# Mutating a minibinder against a Catenuloplanes GntR family regulator

The target was a DNA-binding transcriptional regulator of the GntR family from Catenuloplanes, possibly a single domain of the full protein.

Target sequence: MGTSKKDRVYDAIRAKILSGDLPAGHKLPPIRLLQEEYGVSYGTLNLVINMLKLEKLIVGYQGDAMYVRHKPGEPPED

Starting minibinder, 72 residues: SSPEFQRAVSQVINYYTLGIGEDRMLAAAVAALRAARAIGPEGMDDDDRGFLRLFLYLLREDPRIRDAVRRQ

Predicted starting complex, target first:
């Protein structure tokens, strides 16, 4: 088991975004609820959130709600 | 664990991905470096090391961040 809980949570949320289970433009659950759902610490979930931000799968200002980003063809990203 | 380091890296990522606040992004990058130095490799937990990987990625991708950090 070299894979961390971080990797499993990241993969799970990413998969939901890519499948549409978490649709574009929709709000992610609050961090507290995600912690309960996945059984991980705040630090681990915070890391996962930042990984998803850098991958441009989610967007949001620190301390505010996080949203699933719209696909290319929406407003410019870069 | 270092909440200061993790918070600083999170701020770099926020400004970097939003494409605004370059001065604040670079200040956060300097703060991230200083926090990392203060804790040292022995003080880093798995979450800190994860954030370090993200910070190192940003240093690779953005010369502005790299230059600001190198001046420290």
């Amino acid at each position: 088991m070299g894979t961390s809980k971080k990797d499993r949570v990241y993969d799970a949320i990413r998969a939901k975004i890519l499948s549409g289970d978490l649709p574009a433009g929709h709000k992610l659950p609050p961090i507290r609820l995600l912690q309960e759902e996945y059984g991980v610490s705040y630090g681990t979930l915070n890391l996962v959130i930042n990984m998803l931000k850098l991958e441009k799968l989610i967007v949001g200002y620190q301390g505010d709600a996080m949203y699933v980003r719209h696909k290319p063809g929406e407003p410019p990203e870069d | 664990s270092s909440p200061e380091f993790q918070r600083a890296v999170s701020q770099v990522i926020n400004y970097y991905t939003l494409g605004i606040g370059e001065d604040r992004m670079l200040a956060a990058a300097v703060a991230a470096l200083r926090a990392a130095r203060a804790i040292g490799p022995e003080g880093m937990d798995d979450d800190d090391r994860g954030f370090l990987r993200l910070f190192l990625y940003l240093l690779r991708e953005d010369p502005r961040i790299r230059d600001a950090v190198r001046r420290q």

The site ran along a target helix bearing both polar residues (Thr44, Asn46, Asn50, Lys53) and hydrophobic ones (Leu47, Met51, Leu54), and extended to Tyr61 in a loop. The starting binder met it with helices 1 and 3. Both chains had a leucine at position 54.

All structures and effects on binding described here were predicted by computation rather than measured. Each candidate carried mutations in the binder and was compared with its parent, the best design up to that point.

## Candidate 1: isoleucine 13 to histidine

Ile13, in binder helix 1, rested against target Asn50 and Leu54. Histidine was predicted to be severely damaging, and the starting design remained the parent. The candidate could not be placed reliably on the target. A polar ring was probably a poor substitute for a hydrocarbon side chain beside the target leucine.

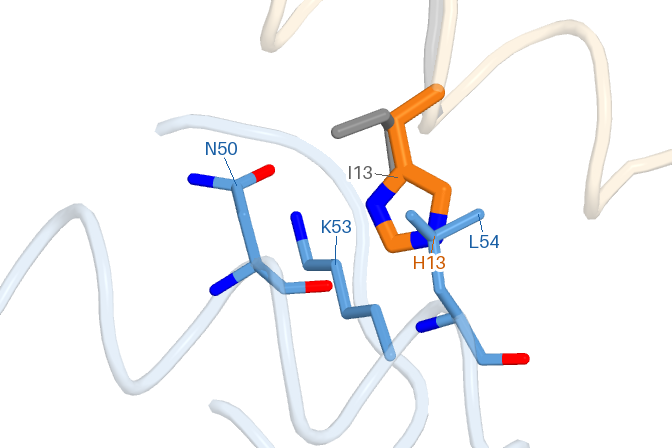
Isoleucine 13 to histidine overlaid on the parent's pose, with the old side chain gray, the new one orange, and target Asn50, Lys53 and Leu54 blue. Dashes in these pictures mark polar contacts in a single prediction; the text counts only contacts that most of the models share.

## Candidate 2: tyrosine 16 to phenylalanine

Tyr16, a turn further along helix 1, also touched target Leu54. Removing its hydroxyl was predicted to be tolerated, with no clear gain, so the parent was kept. Phenylalanine made the same contact, suggesting that the hydroxyl contributed little there.

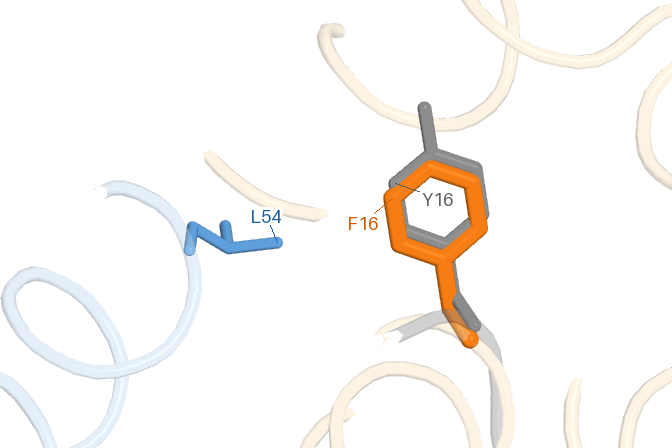
Tyrosine 16 to phenylalanine beside target Leu54.

## Candidate 3: leucine 54 to glutamate

Binder Leu54, in helix 3, lay against target Leu47, Asn50 and Met51. The mutation was expected to reduce affinity sharply and was dropped. Glutamate touched target Met51 and Leu54 but no longer Leu47 or Asn50. The likely cost was drawing a charged group out of water onto a largely hydrophobic surface.

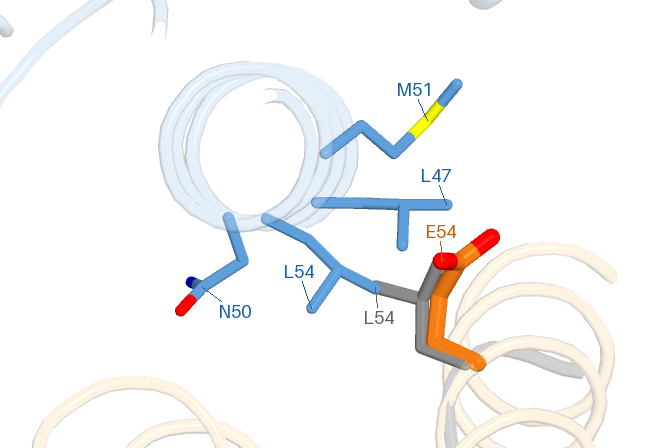
Binder leucine 54 to glutamate, with target Leu47, Asn50, Met51 and Leu54.

## Candidate 4: leucine 18 to isoleucine and leucine 58 to arginine

Leu18 in binder helix 1 contacted target Tyr61, while Leu58 in helix 3 only grazed target Leu54. Together the mutations were predicted to be highly damaging, and neither was kept.

Both new side chains met those same partners, but neighboring contacts shifted. Binder Tyr16 left target Leu54 and formed a backbone hydrogen bond to target Lys56, binder Thr17 reached target Lys53, and binder Leu54 lost target Asn50 and Met51. This loosened packing may explain the result, though either mutation could have caused it.

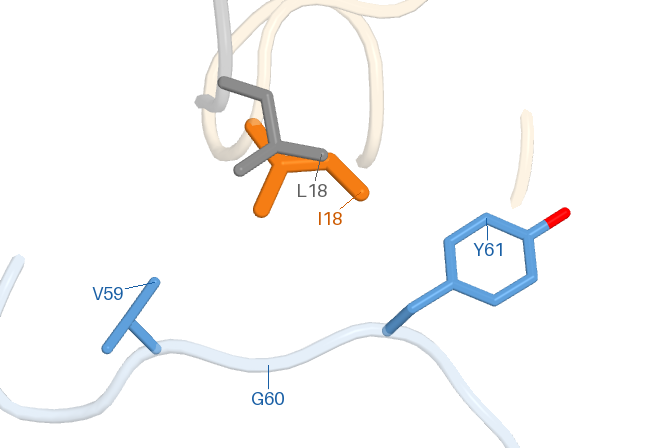
Leucine 18 to isoleucine near target Val59, Gly60 and Tyr61.

## Candidate 5: isoleucine 13 to leucine and phenylalanine 51 to leucine

Binder Ile13 touched target Asn50 and Leu54, and Phe51 in helix 3 covered target Asn46, Leu47 and Asn50. This pair was expected to reduce affinity greatly, leaving the parent in place.

Leu13 added a contact with target Lys53, while Leu51 lost target Asn46. Binder Thr17 moved off target Leu54 to touch Lys56 and hydrogen-bond to the Lys53 backbone. Preserving hydrophobic character was apparently not enough to preserve the fit, although the two effects could not be separated.

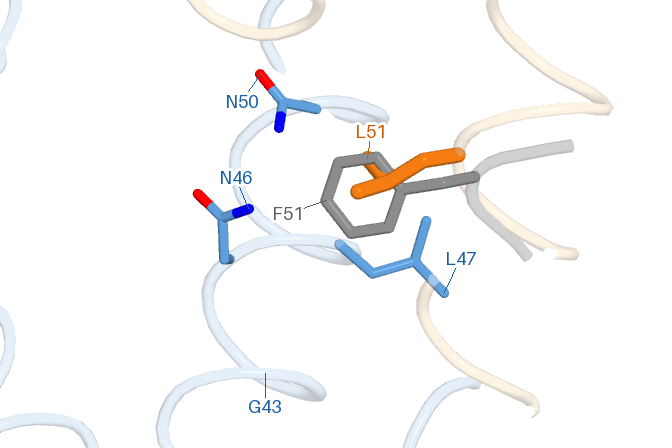
Phenylalanine 51 to leucine among target Asn46, Leu47 and Asn50.

## Candidate 6: tyrosine 15 to arginine and phenylalanine 51 to tyrosine

Tyr15 in binder helix 1 had no stable target contact, whereas Phe51 sat against target Asn46, Leu47 and Asn50. The combination was predicted to be damaging and was set aside.

Arg15 found no steady partner either. Tyr51 hydrogen-bonded to both asparagines and to the backbone of target Leu47, which it still leaned on, and binder Thr17 gained contact with target Lys53. These added contacts did not explain the decline, which could have come from either mutation.

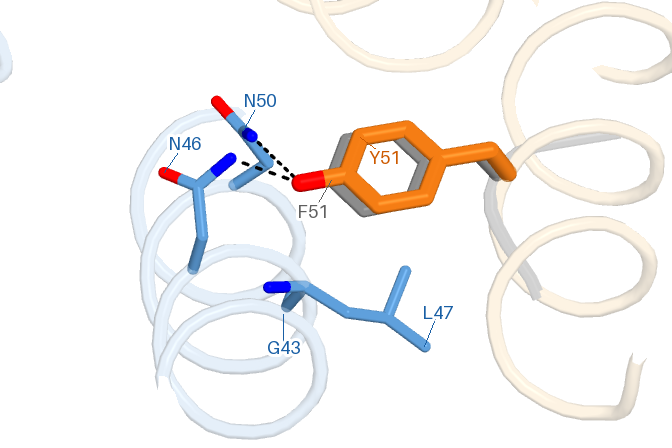
Phenylalanine 51 to tyrosine, with target Asn46, Leu47 and Asn50.

## Candidate 7: leucine 58 to histidine

Binder Leu58 made only glancing contact with target Leu54. Histidine there was expected to reduce affinity steeply and was not adopted. No dependable model of the complex emerged. The leucine may have sheltered the hydrophobic edge of the interface or supported the binder's own fold.

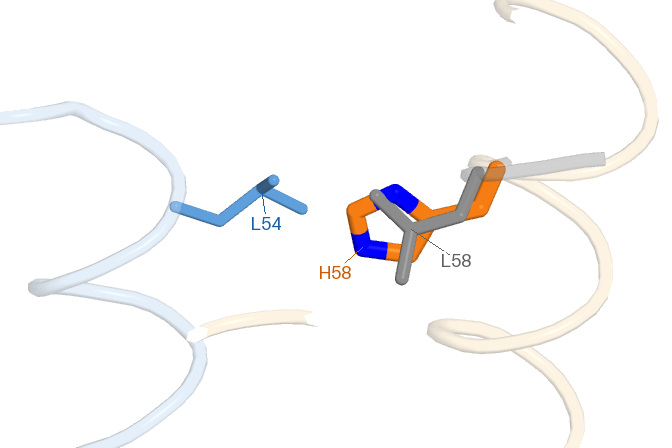
Leucine 58 to histidine next to target Leu54.

## Candidate 8: threonine 17 to isoleucine and leucine 54 to phenylalanine

Thr17 in binder helix 1 touched target Leu54, and binder Leu54 met target Leu47, Asn50 and Met51. The double mutation was predicted to be very damaging, so the parent stood. Its binding arrangement was uncertain. Extra bulk could have crowded the target helix, but this candidate did not show at which position.

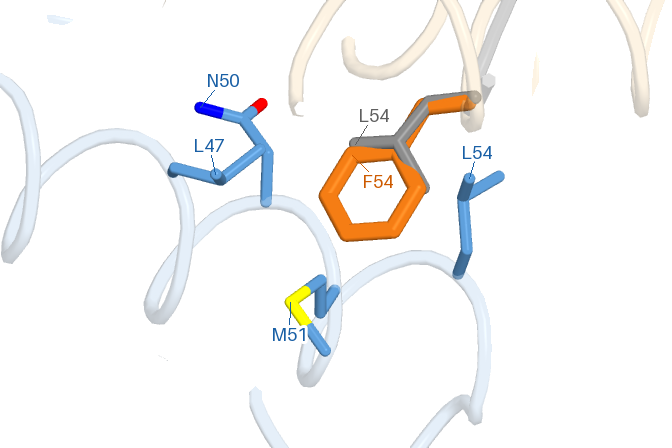
Binder leucine 54 to phenylalanine overlaid on the parent's pose, with target Leu47, Asn50, Met51 and Leu54.

## Candidate 9: serine 10 to tyrosine

Ser10 in binder helix 1 hydrogen-bonded to target Asn50. Tyrosine was expected to reduce affinity by a wide margin and was discarded. The binder no longer had a well-defined position, plausibly because a large ring could not fit where serine's short side chain had reached the asparagine.

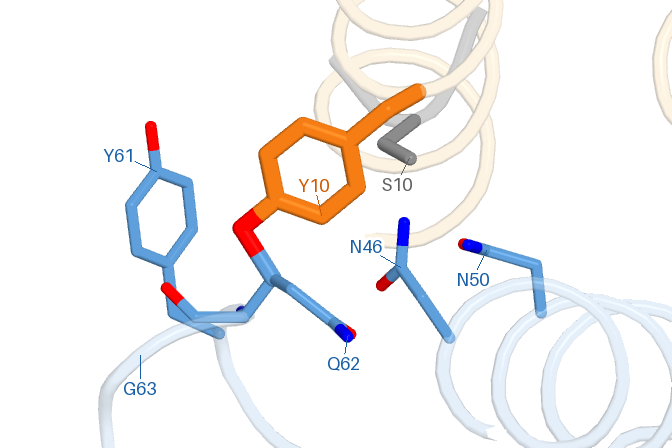
Serine 10 to tyrosine near target Asn46, Asn50, Tyr61 and Gln62.

## Candidate 10: phenylalanine 51 to glutamine

The ring of binder Phe51 lay across target Asn46, Leu47 and Asn50. Replacing it with glutamine was predicted to be advantageous, and this candidate became the parent.

Gln51 hydrogen-bonded to both asparagines while staying against target Leu47. Its amide could both donate and accept hydrogen bonds, which probably suited this polar patch. Tyrosine had reached the same asparagines in candidate 6, so glutamine's smaller size and flexibility may also have mattered, though the second mutation there clouded the comparison.

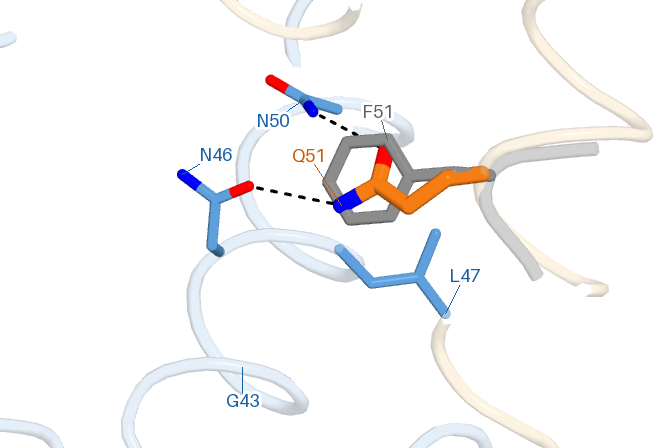
Phenylalanine 51 to glutamine beside target Asn46, Leu47 and Asn50.

## Candidate 11: isoleucine 20 to tyrosine and glycine 50 to phenylalanine

Ile20, in a binder loop, brushed target Tyr61, and Gly50 in helix 3 scarcely reached target Leu47. Against the new parent, the pair was predicted to be severely damaging and was not retained. No reliable complex was obtained. A ring replacing glycine may have held the helices apart, but the loop mutation could also have been responsible.

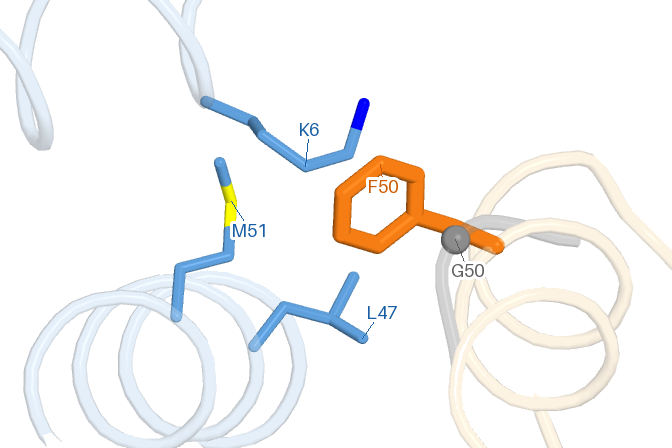
Glycine 50 to phenylalanine, with target Lys6, Leu47 and Met51.

## Candidate 12: serine 10 to isoleucine and aspartate 47 to glutamine

In this parent, binder Ser10 hydrogen-bonded to target Asn46 and Asn50. Asp47 in helix 3 touched target Gly43 and Thr44, hydrogen-bonding to the threonine's side chain and backbone. Changing both was expected to reduce affinity markedly, and the parent was kept.

The new contacts could not be established. Isoleucine lacked serine's hydroxyl, and glutamine was longer than aspartate and uncharged, so either might have undone a polar anchor.

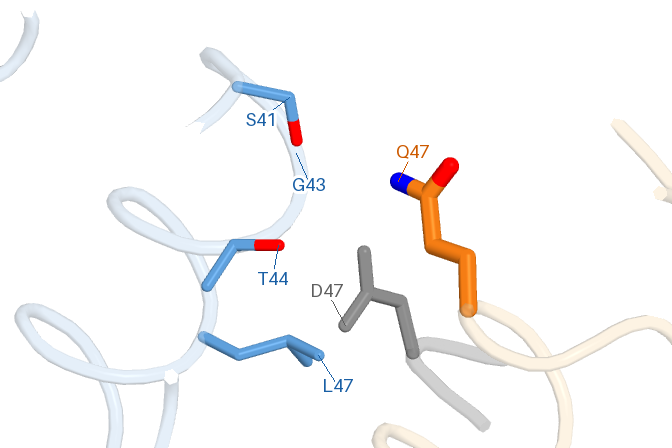
Aspartate 47 to glutamine near target Ser41, Gly43, Thr44 and Leu47.

## Candidate 13: leucine 54 to phenylalanine

Binder Leu54 now nestled among target Leu47, Asn50, Met51 and Leu54. Phenylalanine alone was predicted to be highly damaging and was rejected. As in candidate 8, the binder could not be positioned with confidence, this time with Thr17 intact. Taken with the glutamate result, this suggested that the position needed leucine's shape as well as its hydrophobicity.

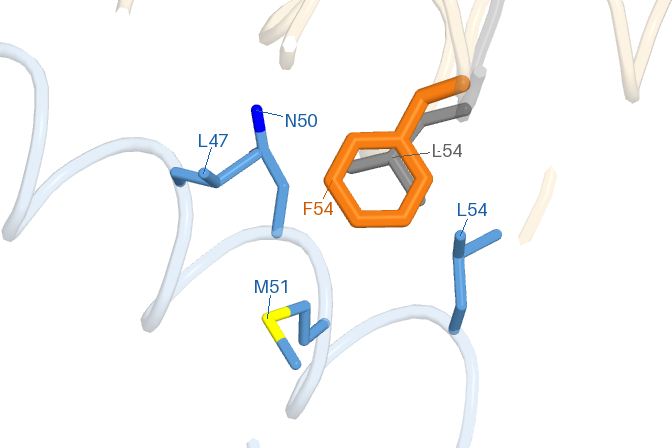
Binder leucine 54 to phenylalanine among target Leu47, Asn50, Met51 and Leu54.

## Candidate 14: aspartate 47 to histidine and leucine 58 to tyrosine

Binder Asp47 lay by target Gly43 and hydrogen-bonded to Thr44, while binder Leu58 rested on target Leu54. These mutations were expected to reduce affinity drastically, and neither went forward. The bound geometry remained unresolved. Loss of the compact carboxylate and crowding at position 58 were both plausible causes.

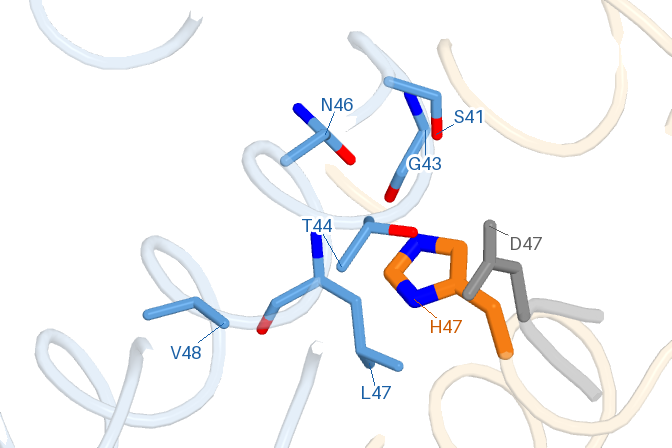
Aspartate 47 to histidine overlaid on the parent's pose, with target Gly43, Thr44, Asn46 and Leu47.

## Candidate 15: leucine 18 to valine

Binder Leu18 leaned on target Tyr61. Shortening it to valine was predicted to be strongly damaging, and the parent was unchanged.

Val18 still touched the tyrosine, but binder Thr17 shifted from target Leu54 to Lys53. Such modest changes did not readily explain so large an effect. Valine, like the isoleucine in candidate 4, branches next to the backbone, which may have suited this helical position poorly.

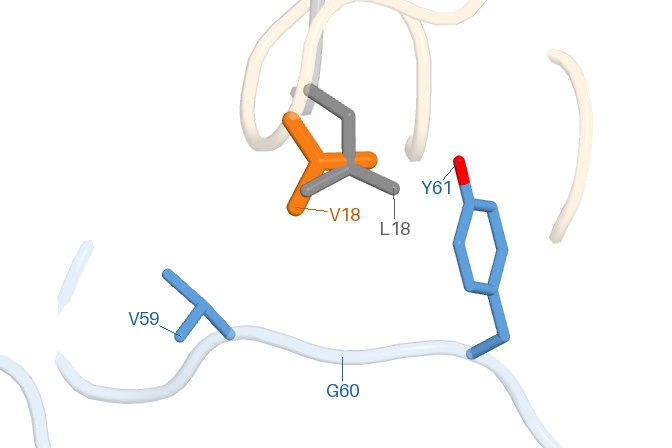
Leucine 18 to valine beside target Val59, Gly60 and Tyr61.

## Candidate 16: glutamine 6 to arginine and tyrosine 15 to serine

In binder helix 1, Gln6 only skimmed target Tyr42, Gly43 and Asn46, and Tyr15 had no persistent contact. The two mutations were expected to enhance affinity, and both were carried forward.

Arg6 settled against all three target residues. Ser15 lightly touched target Tyr61, and binder Asn14 gained contact with that ring. Arginine's reach may have extended the interface, and the smaller serine may have let its neighbor approach the loop, but neither mutation was tested alone.

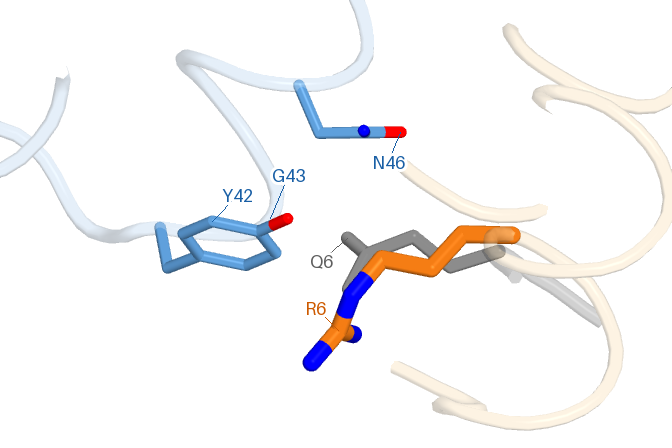
Glutamine 6 to arginine, with target Tyr42, Gly43 and Asn46.

## The resulting design

Candidate 16 was the best overall, combining glutamine 6 to arginine, tyrosine 15 to serine and phenylalanine 51 to glutamine. Together these were expected to enhance affinity greatly over the start, and the interface was modelled with confidence.

Final sequence: SSPEFRRAVSQVINSYTLGIGEDRMLAAAVAALRAARAIGPEGMDDDDRGQLRLFLYLLREDPRIRDAVRRQ

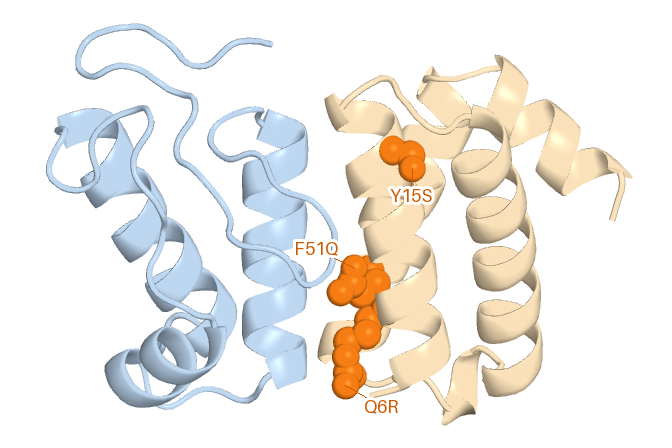
The final complex, with the target pale blue, the binder pale orange and side chains that differ from the start as orange spheres.

## What the predictions favored

The predictions favored compact or flexible polar side chains opposite the polar part of the target helix. Binder Ser10 and Gln51 each hydrogen-bonded to target Asn46 and Asn50, binder Asp47 to target Thr44, and binder Asn14 to target Lys53. A long arginine at position 6, reaching target Tyr42, was favored in combination with Ser15.

Around target Leu47, Met51 and Leu54, they favored the binder's aliphatic Ile13, Leu54 and Leu58, with Thr17 alongside and either tyrosine or phenylalanine at 16. Target Tyr61 was best met by leucine at binder position 18, accompanied in the final model by a hydrogen bond from binder Gln11. Binder Arg53 lay near the like-charged target Lys6, a possible repulsion that went untested.

The clearest things to avoid in the binder were histidine at 13 or 58, a negative charge or aromatic ring at 54, a bulky ring at 10 and valine at 18. Replacing Asp47 or enlarging Gly50 was disfavored only in paired mutations, so those warnings were less certain.